Tuning a minibinder against a streptococcal ThiS family protein

The starting design is a 77-residue minibinder that lays its first strand alongside the C-terminal strand of its target, a ThiS family protein from Streptococcus. Every structure and binding outcome described here is computed, and none has been measured.

Target sequence: MKFKYLSKEVDYTTDNLESGINYLIEIDSEFKDTFLDKNGKLKWNCIIAKNGSILDFKRDNLAVVDIQPTDELFLMLQLSGG

Starting design: MRILRALDPEGRPVILIVDNKGRIRRTIEEKDISKKEFIQLVKENLKNVSPKIRRYYLSLAKKHPGPLNLNIPPNGD

Backbone model:
């Protein structure tokens, strides 16, 4: 699958979102510093779009998200309104 | 329909128009939208939502301050 974030593209073959996020944490400290909280969980304002559709996921259980190895994931941060 | 404000994968502040199934139907860079355009966007893209939801987003659009501060909030309140 392809991860897009911070003007980067990272390819990693997996069908497991948790595995993919852990790979990004391991290879890219900028990803870790930007998208994870101090407890090592994805920030609550992290939005992941799979092929243009926003995923509904729990930050403490990423392994249950249905993804395919061919998916494209956009990693974004929600901004507060106003 | 929902309207979300976010930083896209290139770090650009965007407005996302998202349907009830979570599909992103439209993405608009915030630097390119005026208050008037944002109000029109709400009217055109939220025609089929309840009047209460539409009024909420129209209220938000009328408060649009223009170009956003690009600081990313730590928690995204």
């Amino acid at each position: 699958m392809k991860f897009k974030y911070l003007s980067k593209e990272v390819d990693y073959t997996t069908d497991n979102l948790e595995s993919g996020i852990n790979y990004l944490i391991e290879i890219d400290s900028e990803f870790k510093d930007t998208f994870l909280d101090k407890n090592g969980k994805l920030k609550w304002n992290c939005i992941i779009a799979k092929n243009g559709s926003i995923l509904d996921f729990k930050r403490d259980n990423l392994a249950v998200v249905d993804i395919q190895p061919t998916d494209e994931l956009f990693l974004m941060l929600q901004l507060s309104g106003g | 329909m929902r309207i979300l404000r976010a930083l896209d994968p290139e770090g650009r502040p965007v407005i996302l128009i998202v349907d009830n199934k979570g599909r992103i139907r439209r993405t608009i860079e915030e630097k390119d939208i005026s208050k008037k355009e944002f109000i029109q966007l709400v009217k055109e893209n939220l025609k089929n939502v309840s009047p209460k939801i539409r009024r909420y987003y129209l209220s938000l659009a009328k408060k649009h301050p223009g170009p956003l501060n690009l600081n990313i909030p730590p928690n995204g309140d």

On that first strand, binder R5 and L7 form backbone hydrogen bonds with target L79 and L77, respectively. Both rest against target L79, and R5 also bonds to the backbone of target S80. In the following loop, binder P9 nestles among target K4, F74 and M76 while pairing its backbone with target L6 and S7. Binder L16 also meets target M76. At a second patch, binder V18 and I24 cover target I54, and the backbones of binder G22 and I24 bond to target I54 and G52. This design is the first lead, and each variant is built from whichever design leads at the time.

Against the target, P9L+R23L makes for a worse predicted binder. The variant has no reliable modelled placement, so its new contacts cannot be read. Binder R23 only grazes target G52 and S53 in the lead, whereas P9 is closely surrounded. Leucine may fit the proline's site poorly, but the two substitutions are not tested apart, and both are discarded.

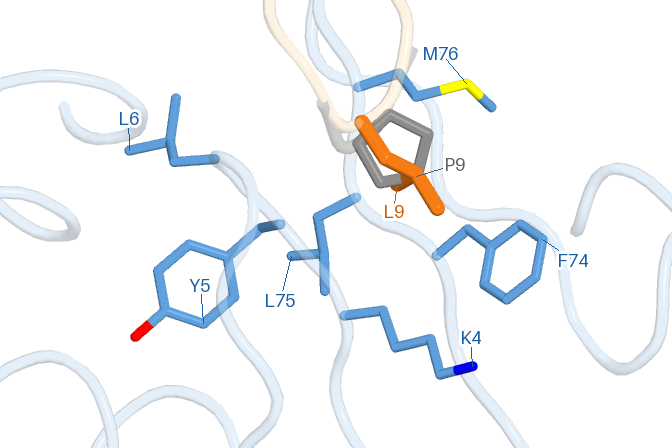
P9L is shown by target K4, F74 and M76, with the old side chain gray, the new one orange and target residues blue. Only one of the repeated predictions is pictured each time, with dashes for its possible hydrogen bonds; some don't hold up in repeat predictions, and the text doesn't count them.

With L68I in place, the binder is predicted to hold the target about as before. Neither isomer makes a steady target contact from this loop position, so moving the side chain's branch point has little to act on here. The starting design remains the current lead.

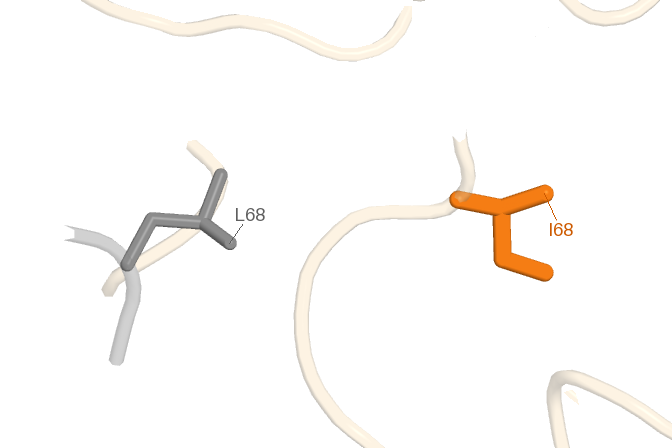
L68I is shown with the old binder laid onto the new pose and no target residue close enough to draw.

Given A6V+N75D, the variant is expected to roughly equal the current lead. On the first strand, valine settles against target M76, L77 and Q78, where alanine only brushes the surface. However, the pose shifts and binder R5 loses its bond to target S80, which may offset the added packing. Binder position 75 stays off the interface, and neither substitution is kept.

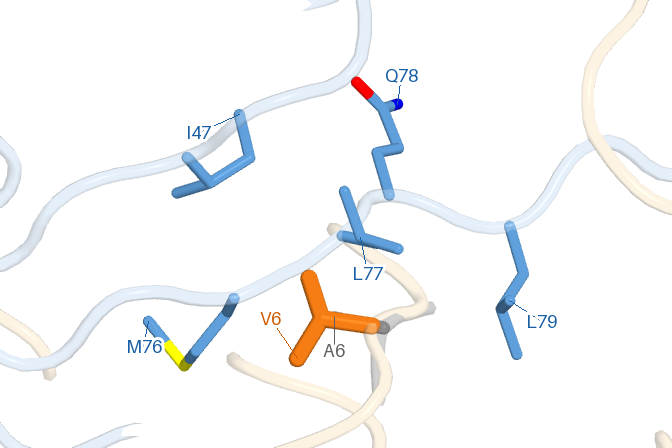
A6V is shown with target I47, M76, L77, Q78 and L79.

L7R+E10R+P13N+V18F makes for an essentially unchanged binder in the prediction. Binder R7 keeps the backbone bond to target L77 but gives up packing against target L79, which N13 now meets. Binder R10 bonds through its backbone to target S7, and F18 still covers target I54. As the pose shifts, binder N69 engages target Q78 and L79, while I24 leaves target I54. Gains and losses plausibly cancel, and the lead stands.

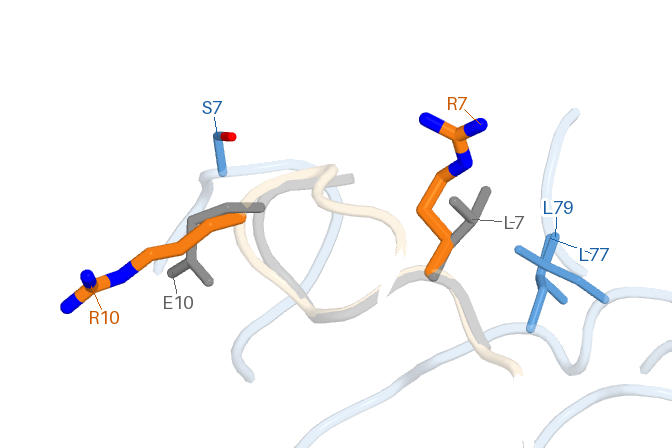
L7R and E10R are shown with target S7, L77 and L79.

Once L7V+P73A is introduced, modelled binding stays much as it was. Valine, a good strand former, preserves both the backbone bond to target L77 and the nonpolar contact with target L79. Binder position 73 has no steady contact either way. A new bond from the backbone of binder E10 to target S7 brings no evident benefit, and the variant is set aside.

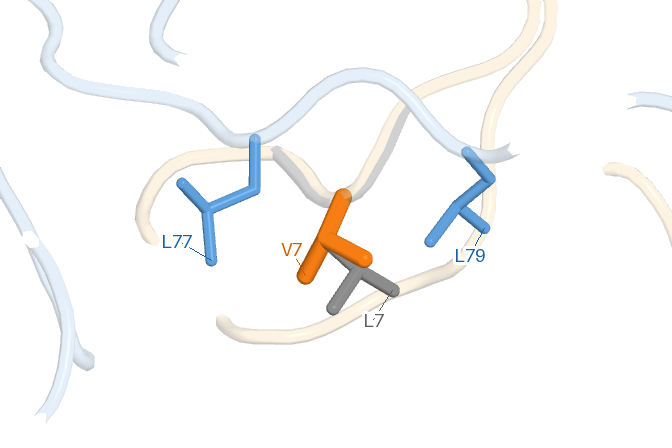
L7V is shown beside target L77 and L79.

The V18L+D77I variant is expected to match the current lead. Leucine on the binder's second strand lies against target I54, as valine and phenylalanine do, suggesting that this site accepts hydrophobic side chains of several sizes. The binder's terminal residue 77 stays out of steady contact, and the lead is unchanged.

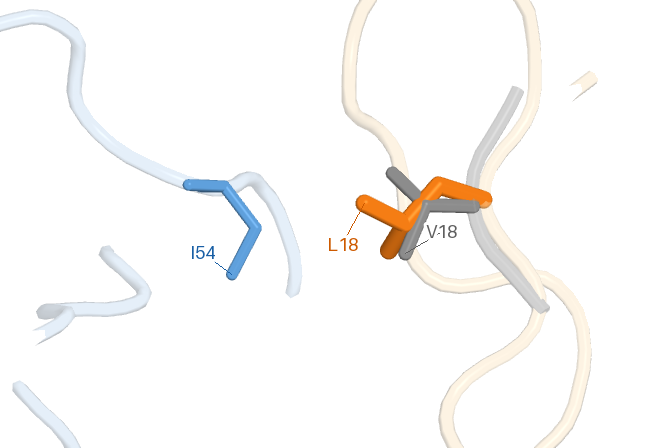
V18L is shown beside target I54.

Against the target, R5V+P13M+I24L+I72V makes for a far worse predicted binder. No dependable bound arrangement emerges. In the lead, binder P13 only skims target L79 and I72 makes no steady contact, but R5 holds target L79 and S80, and I24 holds target G52 and I54. Valine lacks arginine's reach and polar tip, and leucine branches differently from isoleucine, so both patches may be disturbed at once. No single substitution can be blamed, and all are dropped.

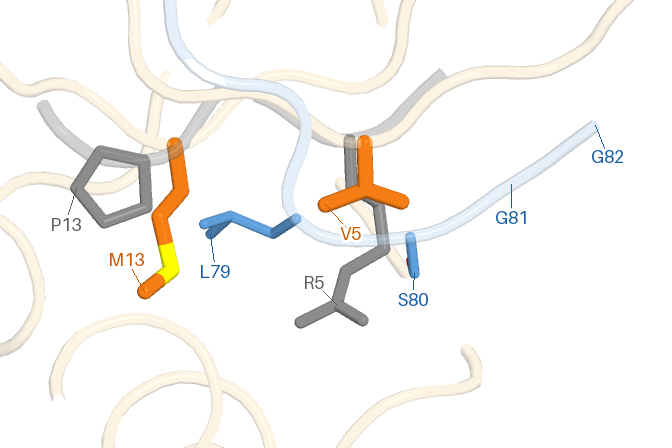
R5V and P13M are shown with target L79, S80, G81 and G82.

With L60Y, the binder is computed to bind about as before. Neither leucine nor the larger tyrosine engages the target steadily from this site on the second helix. The backbone bond from binder E10 to target S7 appears again, and again the lead stays as it is.

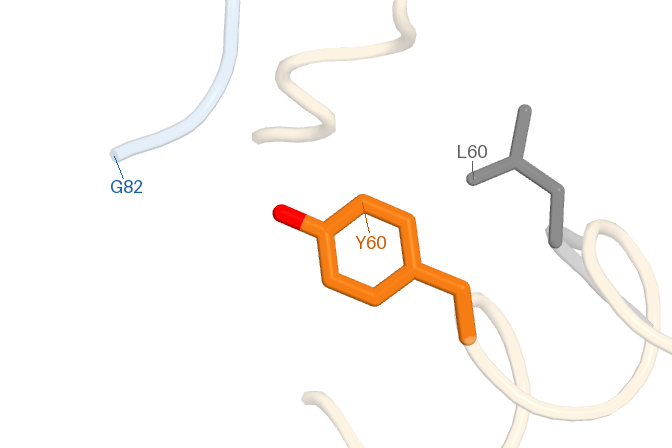
L60Y is shown with target G82.

Given I53R, the variant is expected to surpass the current lead in binding the target. Neither residue at this second-helix position has a steady target contact. The change appears elsewhere, as binder N69 gains hydrogen bonds to target Q78 and the backbone of target L79. Replacing a hydrophobic side chain with a charged one may indirectly alter how the N69 loop sits, though the contacts do not show how. I53R is carried forward.

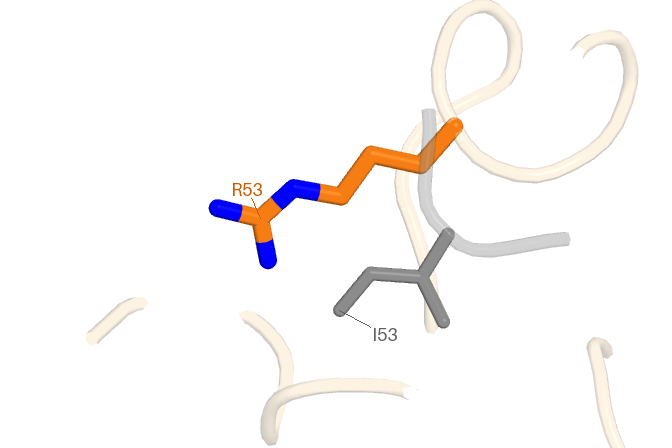
I53R is shown with the old binder laid onto the new pose and no target residue within drawing range.

On this new lead, A6V+L68I makes for a better predicted binder. Binder V6 again fills out the contact with target M76, L77 and Q78. Binder L68, which by now lightly touches target G81 and G82, becomes an isoleucine seated against G81. Glycine has no side chain, so a nonpolar group can approach its backbone closely. Both substitutions appeared earlier in neutral variants, which suggests that their value depends on each other or on I53R. Both are kept.

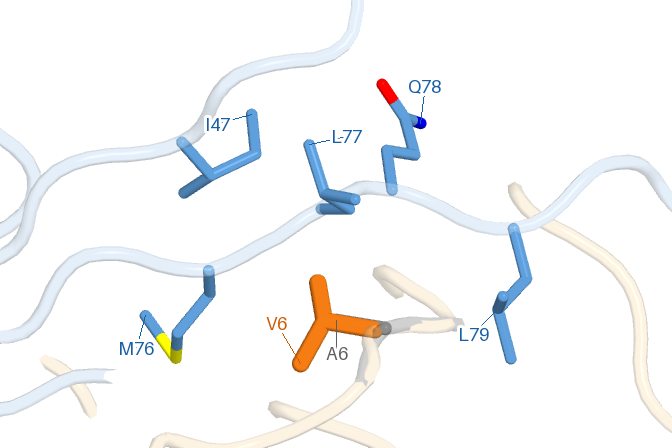
A6V is shown among target I47, M76, L77, Q78 and L79.

Once M1P+K35H+Q40E+N75D is introduced, the binder is predicted to bind more tightly. These positions lie at the N-terminus, in the first helix and in a late loop, and none contacts the target steadily before or after. The set makes the binder less positively charged, but the contacts do not explain the gain. All four substitutions pass together into the current lead.

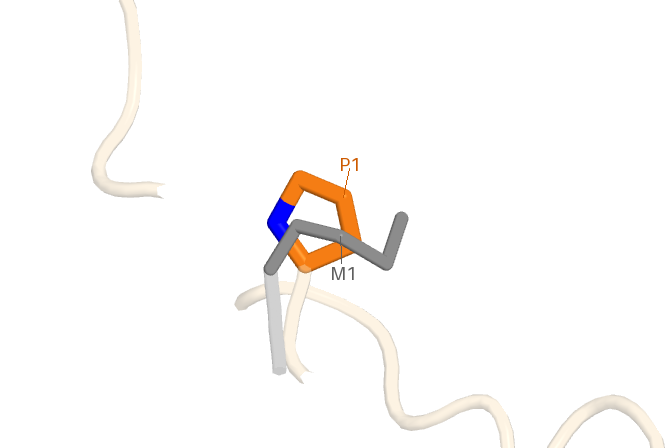
M1P is shown with no target residue close enough to draw.

Given L7I+P9V+E10R+I24V, the variant is expected to be on a par with the current lead. Binder I7 and V24 retain their predecessors' contacts. Binder V9 keeps the backbone bonds to target L6 and S7 and the packing against target K4 and F74, while exchanging target M76 for Y5. Binder R10 loses the hydrogen bond that E10 now makes to target S7, at no evident net cost. The substitutions are tolerated together but not retained.

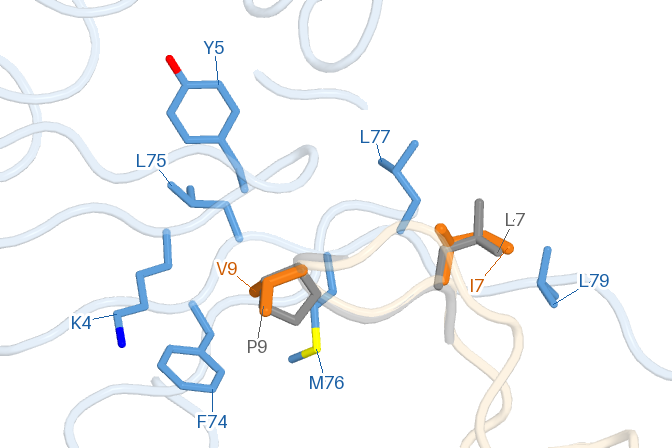
P9V and L7I are shown with target K4, Y5, F74, M76, L77 and L79.

Against the target, E10A+E30W makes for a far worse binder in the prediction. Alanine can bond to target S7 only through its backbone, while tryptophan turns a glancing loop contact with target L79 into real packing. Binder R5 even gains a bond to the backbone of target G81. These contacts do not account for so large a drop, especially as the previous variant loses the S7 bond without harm. The pair is rejected.

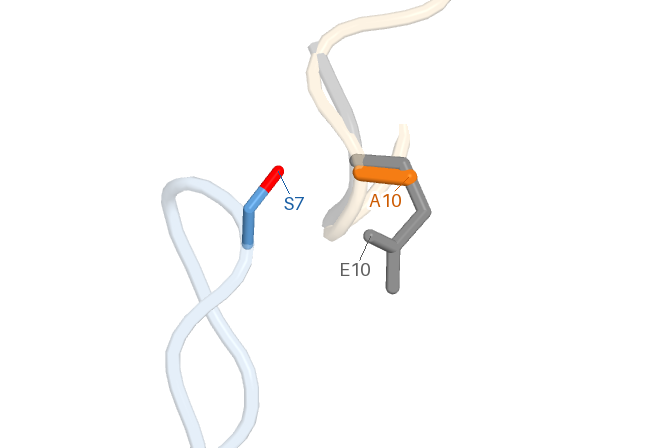
E10A is shown beside target S7.

With E10D+N69F, the binder is predicted to bind far more loosely. In the current lead, binder N69 lies against target Q78 and hydrogen bonds to it and to the backbones of target L79 and G81. Phenylalanine has no polar side-chain group and only skims the target's tail, and binder I68 loses its contact with target G82. Losing this network is a likely cause, although binder D10, now bonding to target S7 through its backbone, may contribute. The lead stands.

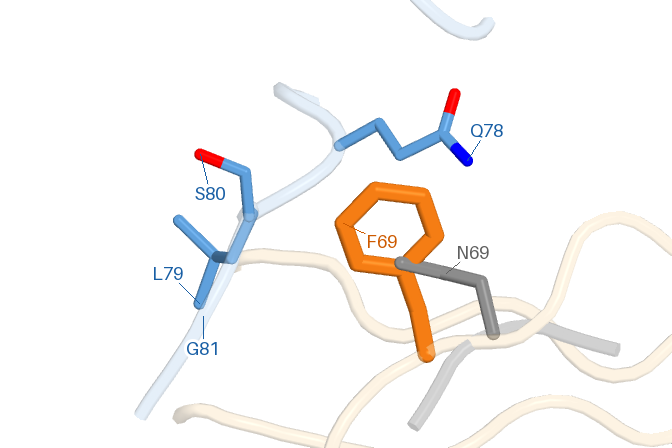
N69F is shown with target Q78, L79, S80 and G81.

Given R5Q+L7Y, the variant is expected to fall short of the current lead. Both new residues preserve the strand pairing and the packing against target L79, but the shorter glutamine lacks arginine's bond to the backbone of target S80. That loss may matter, though the bulkier tyrosine could share the responsibility. Neither is kept.

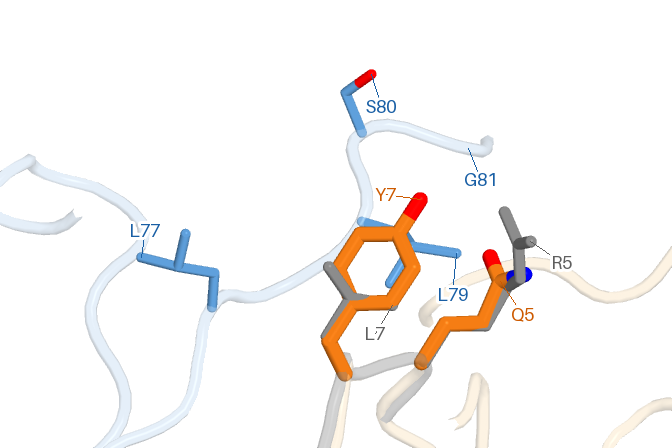
R5Q and L7Y are shown with target L77, L79, S80 and G81.

P9A+R23P+E30T+N69S makes for a far worse predicted binder. Binder S69 still bonds to target Q78 but no longer holds the backbone of the tail, and I68 slips off target G81. Binder A9 loses target M76, T30 loses a faint contact with target L79, and P23 remains marginal. The result fits an important role for N69, although four simultaneous substitutions cannot establish it. The variant is discarded.

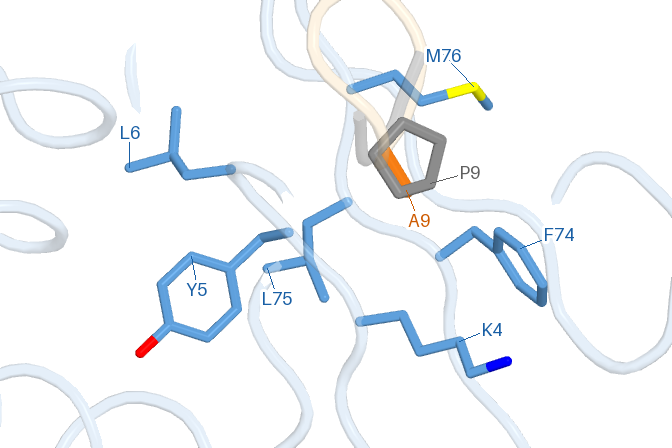
P9A is shown with target K4, F74 and M76.

The best design overall carries M1P+A6V+K35H+Q40E+I53R+L68I+N75D. It is predicted to bind far better than the starting design, and its interface is modelled with confidence.

Final design: PRILRVLDPEGRPVILIVDNKGRIRRTIEEKDISHKEFIELVKENLKNVSPKRRRYYLSLAKKHPGPINLNIPPDGD

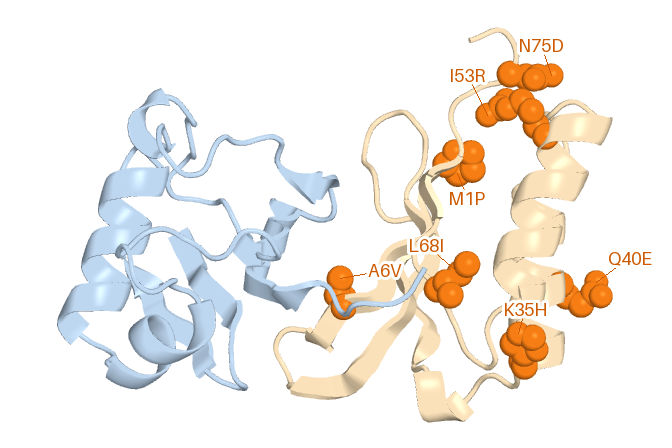
The final complex is shown with the target pale blue, the binder pale orange and side chains that differ from the start as orange spheres.

For this target, the predictions favor a binder strand that pairs with the backbone of target L77 and L79. Along it, they favor arginine at binder position 5 to reach target S80, valine at 6 to meet target M76 through Q78, and an aliphatic residue at 7 to lie against target L79. Binder position 9 suits a compact proline or valine beside target K4 and F74, with binder L16 covering target M76. Hydrophobic residues at binder positions 18 and 24 cover target I54, with some latitude in size. At the target's tail, the favored arrangement has binder I68 against target G81 and G82, binder H64 against G82, and an asparagine at binder position 69 bonding to target Q78 and the exposed backbone beyond it.

The predictions disfavor variants that replace binder R5 or N69, put leucine or alanine at position 9, or combine a shortened residue 10 with tryptophan at 30, although each warning rests on substitutions made in groups. They also favor retaining R53 and the set of P1, H35, E40 and D75 in the binder, even though none of these steadily touches the target.